Shaping a minibinder against ComN

A histidine stands near the start of one helix of competence protein ComN from Bacillaceae, its ring flanked by greasy side chains and a pair of glutamates. That helix and a second, carrying another acidic patch, form the site for an 81-residue minibinder.

The ComN target sequence: MTQKDEIEKYRHHVKPALVSKAEEFKILDYGDVTESEIWNYLRNKKWKKKTELMVHEMVADIMAVKPSEFMTFATIESFKSGSWFDSEEGRQLGTAKE

The starting binder: QQQQQQLSAAERRRRRANIQIIAALQIILKEYRKSRKQLKKVLKNGKKNPKKIKKLKKLLKLHRKNAKIILEILITYLASQ

Here is the predicted structure of the unmutated complex.
Amino acid sequence: MTQKDEIEKYRHHVKPALVSKAEEFKILDYGDVTESEIWNYLRNKKWKKKTELMVHEMVADIMAVKPSEFMTFATIESFKSGSWFDSEEGRQLGTAKE
Amino acid sequence: QQQQQQLSAAERRRRRANIQIIAALQIILKEYRKSRKQLKKVLKNGKKNPKKIKKLKKLLKLHRKNAKIILEILITYLASQ
């Protein structure tokens, strides 16, 4: 049984920090970045190698998110999505002959 | 009797957590002071940009609110342990 539920369990506890960070992005003219996008960034970049985190560590990391670092991650994710059909799924369509 | 060692270990863990809570608050206070200094610098400039001043005031207000947000999250978490 995977234990990444422990980090996800505390998402609601740290939600006020996520809301505040999203407001910071809006003040700085980075548009309407959502709480989910900020959470996803933390899970896939900052916390990728972590199995456990304490709540004060989560709060510190959320407050330390810099818009420039987030935008870099979002851009890379966009490229990975754009190159998805160059990967196995694109190859499957080309070779499937059905 | 091993109770002395257990109580000392539990107290060390709690003290370590408290130190990290204080450190997080100090980081937010430092960010608040930096934003306040930046706003003072812009206001001292003879050619003021109203949009930049308004943005800095909003950011300063948010940083002040962040201290309350951190305290509430950590107090709620500590109460749940």

Every structure and outcome here is computed by prediction, with no assay behind it.

At the start, the binder's second helix puts Gln20 against that histidine, ComN's His56, and Ile28 against ComN's Met63. Its third helix runs the length of the site, from Lys55 at the target's Asp29 to Tyr77 at the target's Tyr10. Each round alters the working design, the best so far. The residues replaced are always the binder's.

The first round puts phenylalanine in place of Ile70, and predicted binding is superior to the starting design's. On the third helix, the isoleucine lay against ComN's Val59 and Met63. The phenylalanine keeps Val59 and trades Met63 for His56, whose ring probably suits a broad aromatic face. Phe70 enters the working design.

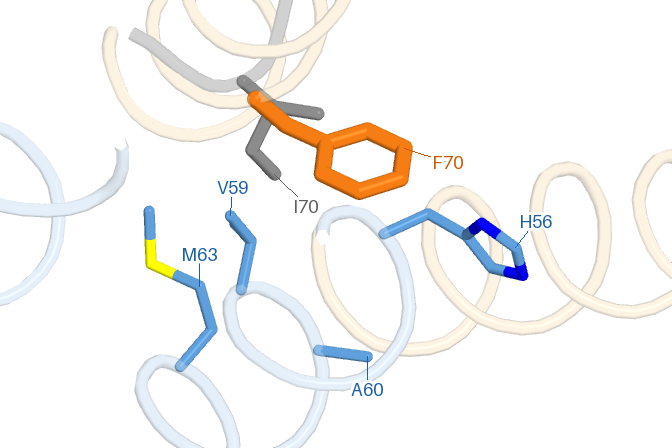
Phenylalanine in place of Ile70 near ComN's His56, Val59, Ala60 and Met63, with the old side chain gray, the new one orange and target residues blue. In every panel, a dashed line is a polar contact in that particular model; some don't hold up in repeat predictions, and the text doesn't count them.

With valine in place of Ala24, on the second helix, the predicted call is no real change. The alanine only grazes ComN's Ala60, and valine settles against it, but the extra nonpolar contact seems to add little. Ala24 stays.

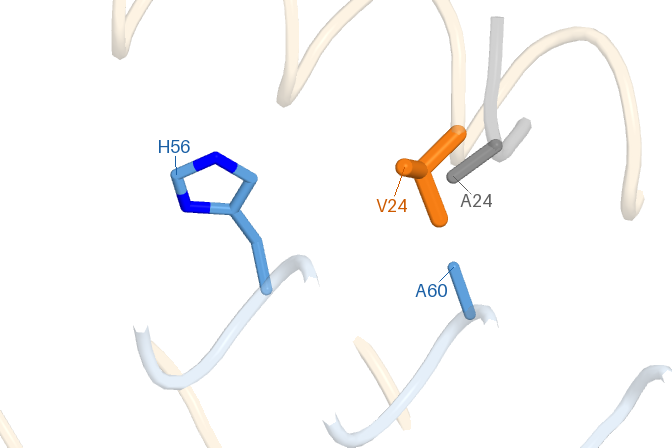
Valine in place of Ala24, with ComN's His56 and Ala60.

For leucine in place of both Ala24 and Ser80, predicted binding is lower. Leu24 reaches ComN's Val59 as well as Ala60, while position 80 merely brushes ComN's His13 either way. Meanwhile binder Ile28 and Ile69 lose the target's Met63, and Phe70 loses His56. Leu24 may be wedging the surfaces apart, though neither replacement is tested alone. Both are dropped.

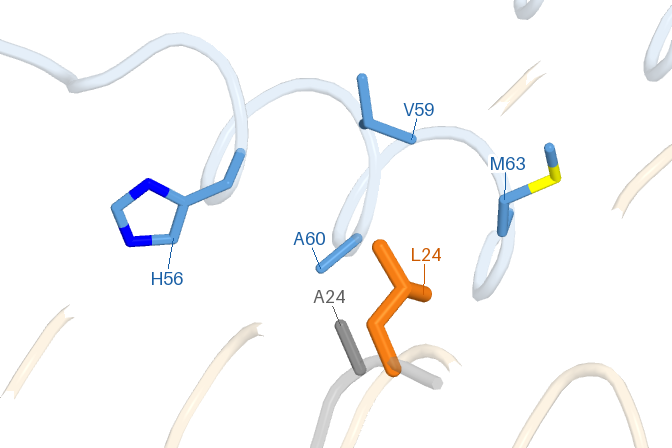
Leucine in place of Ala24, with ComN's His56, Val59, Ala60 and Met63.

Arginine in place of Leu59 leaves predicted affinity greatly diminished. This third-helix leucine makes only glancing contact with ComN's Glu24, Ile27 and Leu28, yet the variant cannot be placed reliably on the target. Such light contacts hardly explain the loss; perhaps a long, charged side chain is unwelcome beside the two nonpolar residues.

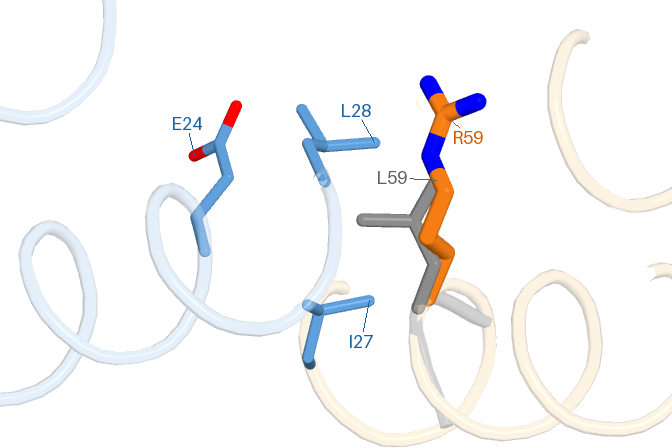
Arginine in place of Leu59, with ComN's Glu24, Ile27 and Leu28.

Set against the working design, methionine in place of Lys58 is about equal in predicted binding. Both side chains lean on ComN's Ile27, which suggests that the contact uses the lysine's hydrocarbon stem and has little need of its charge. Lys58 is kept.

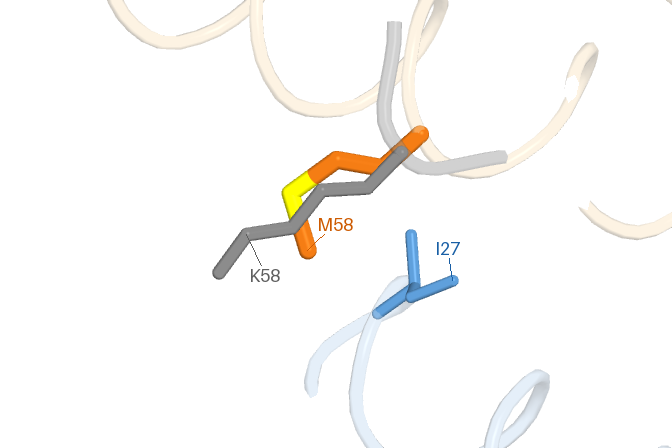
Methionine in place of Lys58, with ComN's Ile27.

The next round pairs arginine in place of Leu59 with alanine in place of Leu62, and modelled binding is much weakened. Leu62 spans ComN's Ser20, Glu23, Glu24 and Ile27, a reach alanine lacks, and no dependable bound arrangement emerges. Since Arg59 does this by itself, the cost of trimming Leu62 remains unknown.

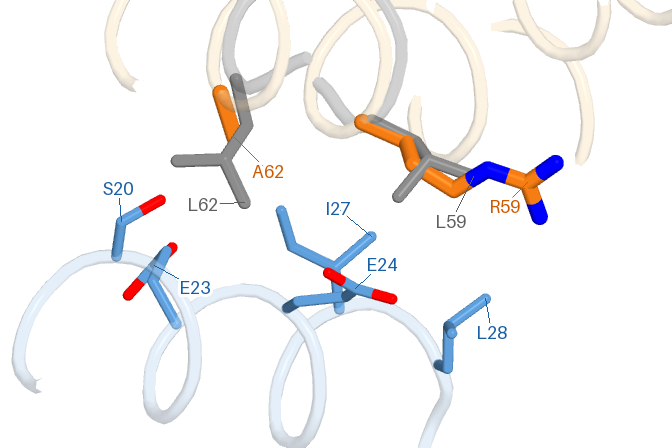
Arginine in place of Leu59 and alanine in place of Leu62, laid onto the working design's pose, with ComN's Ser20, Glu23, Glu24, Ile27 and Leu28.

For valine in place of Ala17, predicted binding holds steady. From the second helix, the alanine just reaches ComN's His56, whereas valine rests against both His56 and Met54. There is evidently room here, but filling it earns nothing clear, so Ala17 remains.

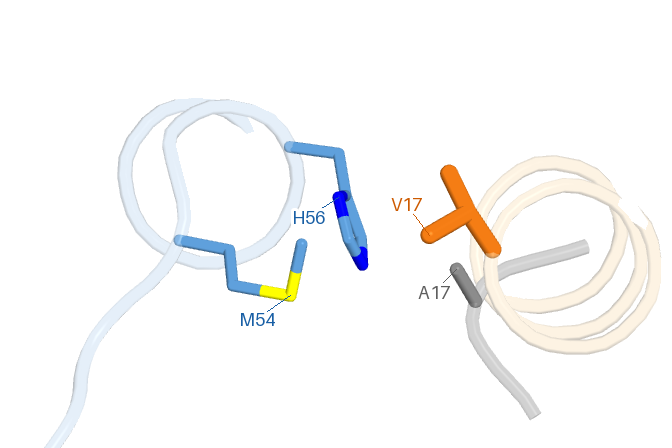
Valine in place of Ala17, with ComN's Met54 and His56.

With serine in place of Ala17 and valine in place of Ala24, predicted affinity is retained. Ser17 skims ComN's His56 as the alanine does, and Val24 again meets ComN's Ala60. Both positions appear to tolerate modest changes, and neither replacement is carried forward.

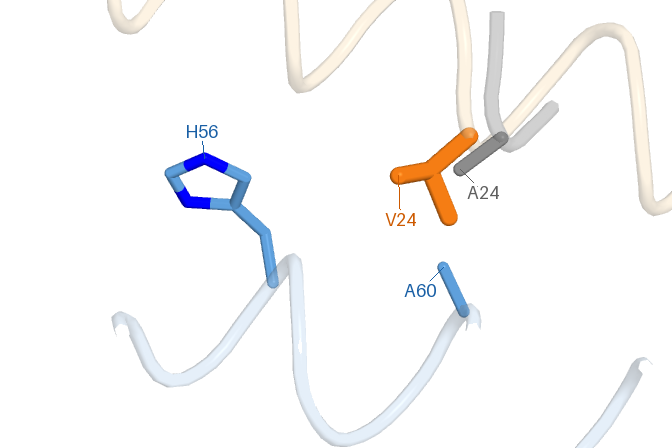
Valine in place of Ala24, with ComN's His56 and Ala60.

Aspartate in place of Ile28, together with alanine in place of Leu59, is predicted to be far inferior to the working design. The variant has no trustworthy position on the target. Aspartate would offer a charge where isoleucine covered ComN's Met63, and alanine would withdraw from ComN's Ile27 and Leu28. Either could be responsible.

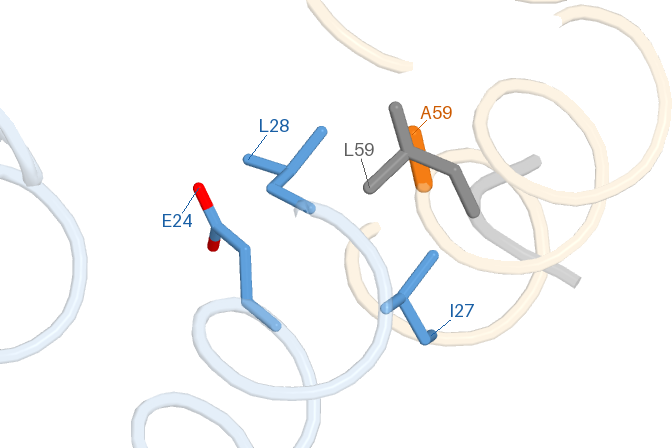
Alanine in place of Leu59, laid onto the working design's pose, with ComN's Glu24, Ile27 and Leu28.

Alanine in place of Ile73 gives sharply weakened binding in the prediction. This third-helix isoleucine sits among ComN's Val14, Pro16, Ala17 and Val59, bridging both target helices. Without it the docking becomes uncertain, most likely because a methyl group leaves that hydrophobic hollow unfilled.

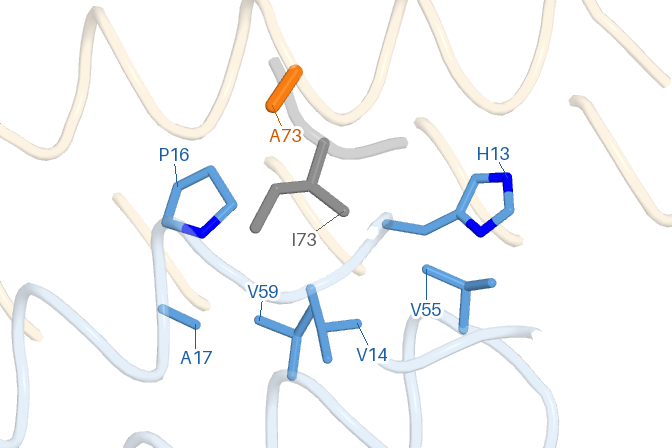
Alanine in place of Ile73, with ComN's His13, Val14, Pro16, Ala17, Val55 and Val59.

For lysine in place of Ala24 with phenylalanine in place of Leu59, expected binding is far lower. Both original residues touch the target lightly, and the variant yields no credible complex to inspect. Lysine could crowd ComN's Ala60, or the ring could fit poorly beside ComN's Ile27 and Leu28; the round cannot separate them.

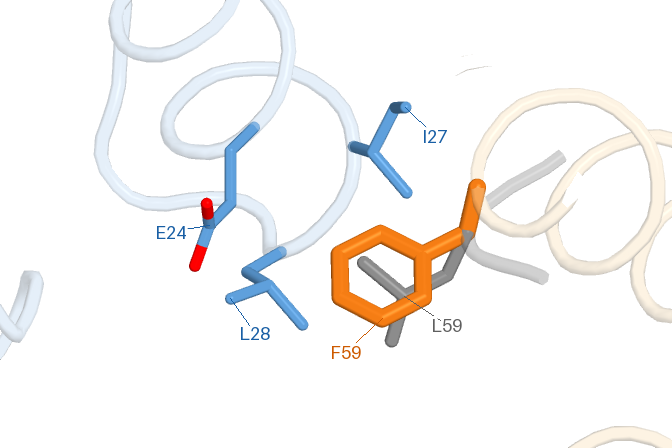
Phenylalanine in place of Leu59, with ComN's Glu24, Ile27 and Leu28.

Glutamine in place of Lys55 leaves predicted affinity about where it was. The lysine lies against ComN's Ile27 and forms a salt bridge with the loop residue Asp29. Glutamine gives up the bridge, but hydrogen-bonds to the backbone of Ile27 and contacts both it and Leu28. One polar interaction seems to stand in for the other, and Lys55 stays.

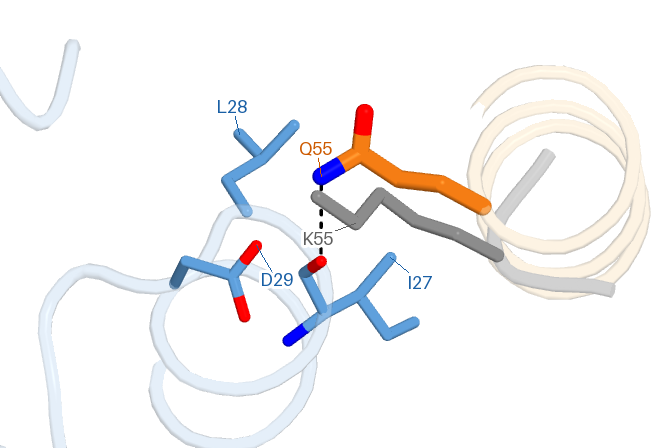
Glutamine in place of Lys55, with ComN's Ile27, Leu28 and Asp29.

Compared with the working design, glutamate in place of Gln20 plus leucine in place of Ile73 is predicted to bind far less well. Gln20 hydrogen-bonds to ComN's His56 and Ile73 fills the hollow, but the variant's placement is unresolved. Glutamate would bring negative charge near the target's Glu52 and Glu57, and leucine branches differently from isoleucine. Both are plausible causes.

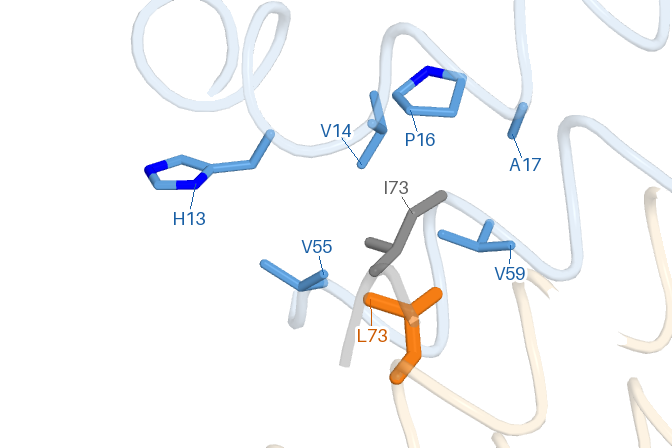
Leucine in place of Ile73, laid onto the working design's pose, with ComN's His13, Val14, Pro16, Ala17, Val55 and Val59.

With tyrosine in place of Ile28, the computed call is a large weakening. Tyrosine still meets ComN's Met63, but binder Ile69 loses its own contact with that methionine. The bigger ring may disturb the close fit around it, although one lost contact does not fully account for the drop.

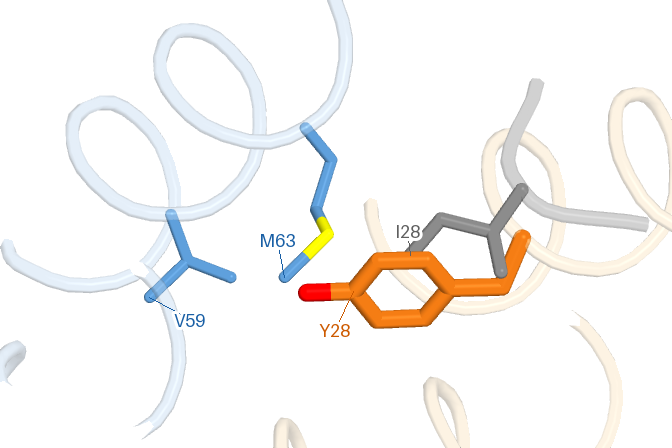
Tyrosine in place of Ile28, with ComN's Val59 and Met63.

For threonine in place of Ile28 and asparagine in place of Tyr77, predicted binding is much lower. Ile28 covers ComN's Met63, and Tyr77 lies across ComN's Tyr10, His13 and Val55. The variant has no well-defined binding mode, perhaps because smaller, polar side chains remove packing surface in two places at once. Their separate shares are unknown.

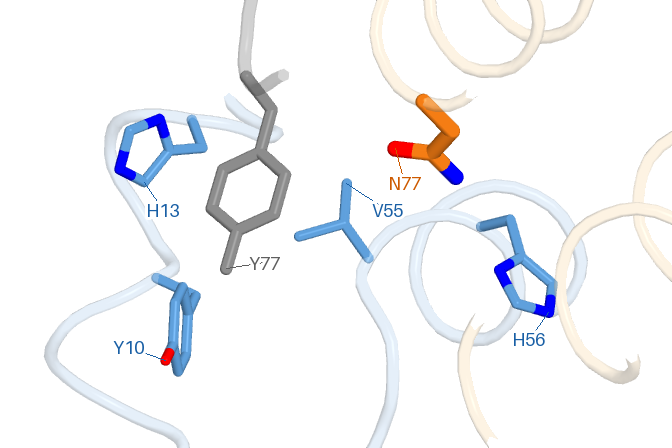
Asparagine in place of Tyr77, laid onto the working design's pose, with ComN's Tyr10, His13, Val55 and His56.

Valine in place of both Ala24 and Ile28 leaves modelled affinity heavily diminished. Val24 meets ComN's Ala60 as before, but Val28 keeps no consistent hold on the target. Binder Asn66 and Ile69 also lose ComN's Met63, and Phe70 loses His56. Because Val24 alone is neutral, the shortening at position 28 is the likely cause. The working design still carries only the Phe70 replacement.

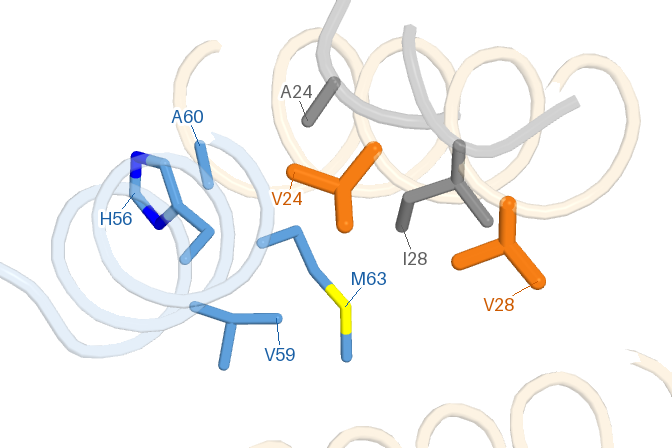
Valine in place of Ala24 and Ile28, with ComN's His56, Val59, Ala60 and Met63.

Arginine in place of Gln20, with lysine in place of His63, proves superior to the working design in predicted binding. Arg20 exchanges the hydrogen bond to ComN's His56 for salt bridges with Glu52 and Glu57, and lies along Met54 and Glu57. On the third helix, His63 hardly reached ComN's Glu24, whereas Lys63 forms a salt bridge with it, despite the like charge of ComN's Lys21 nearby. Binder Ala24 now contacts the target's His56, which Leu74 releases, and binder Ile27 and Ile28 gain the target's Ala60. Matching positive charges to acidic patches probably explains the gain, though neither replacement can be credited alone. Both enter the working design.

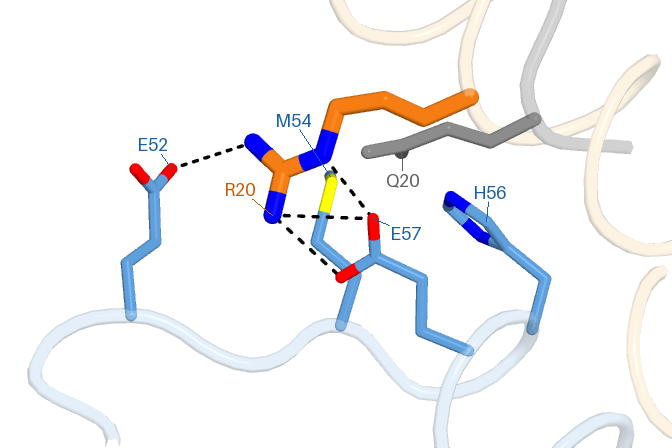
Arginine in place of Gln20, with ComN's Glu52, Met54, His56 and Glu57.

With tyrosine in place of Lys63 and arginine in place of Lys65, the prediction is for weakened binding. Tyr63 rests on ComN's Glu24 and hydrogen-bonds to it, but the salt bridge is gone. Lys65 had no lasting target contact, while Arg65 hydrogen-bonds to ComN's Ser20 and pairs with Glu23. Binder Leu59 closes onto the target's Ile27 and Leu28, yet the recently gained contacts of binder Ala24, Ile27 and Ile28 disappear. The binder may be shifting toward one target helix at the other's expense. Neither replacement is isolated, and neither is kept.

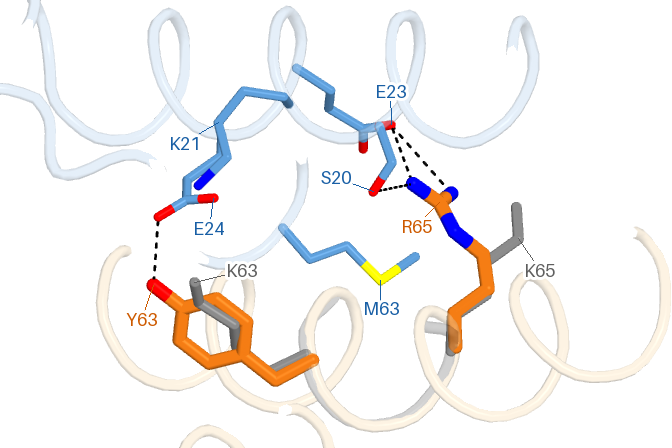
Tyrosine in place of Lys63 and arginine in place of Lys65, with ComN's Ser20, Lys21, Glu23, Glu24 and Met63.

The best design overall therefore carries Arg20, Lys63 and Phe70. It has a confidently modelled interface and is predicted to bind far better than the start.

Its sequence: QQQQQQLSAAERRRRRANIRIIAALQIILKEYRKSRKQLKKVLKNGKKNPKKIKKLKKLLKLKRKNAKIFLEILITYLASQ

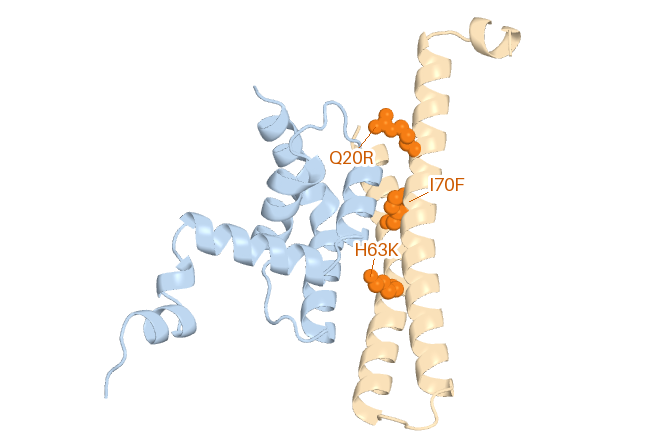
The whole final complex, with ComN pale blue, the binder pale orange and the side chains that differ from the start as orange spheres.

For this target, the predictions favor a closely fitted hydrophobic center with positive charges beside it. The binder does best with phenylalanine at 70 against ComN's His56 and Val59, isoleucine at 73 in the hollow by ComN's Pro16, isoleucine at 28 on ComN's Met63, and leucine at 59. Arginine at 20 and lysine at 63, favored as a pair, answer the target's Glu52, Glu57 and Glu24. Binder Leu62 and Tyr77 make broad contacts and seem worth keeping, though neither is changed alone. Positions 17, 55 and 58 tolerate the alternatives tried, and 24 accepts alanine or valine. The predictions argue against shrinking Ile73, making Ile28 either bulkier or shorter, and putting arginine at 59. Less certainly, since these come only in pairs, they also discourage long side chains at 24 and an acid at 20.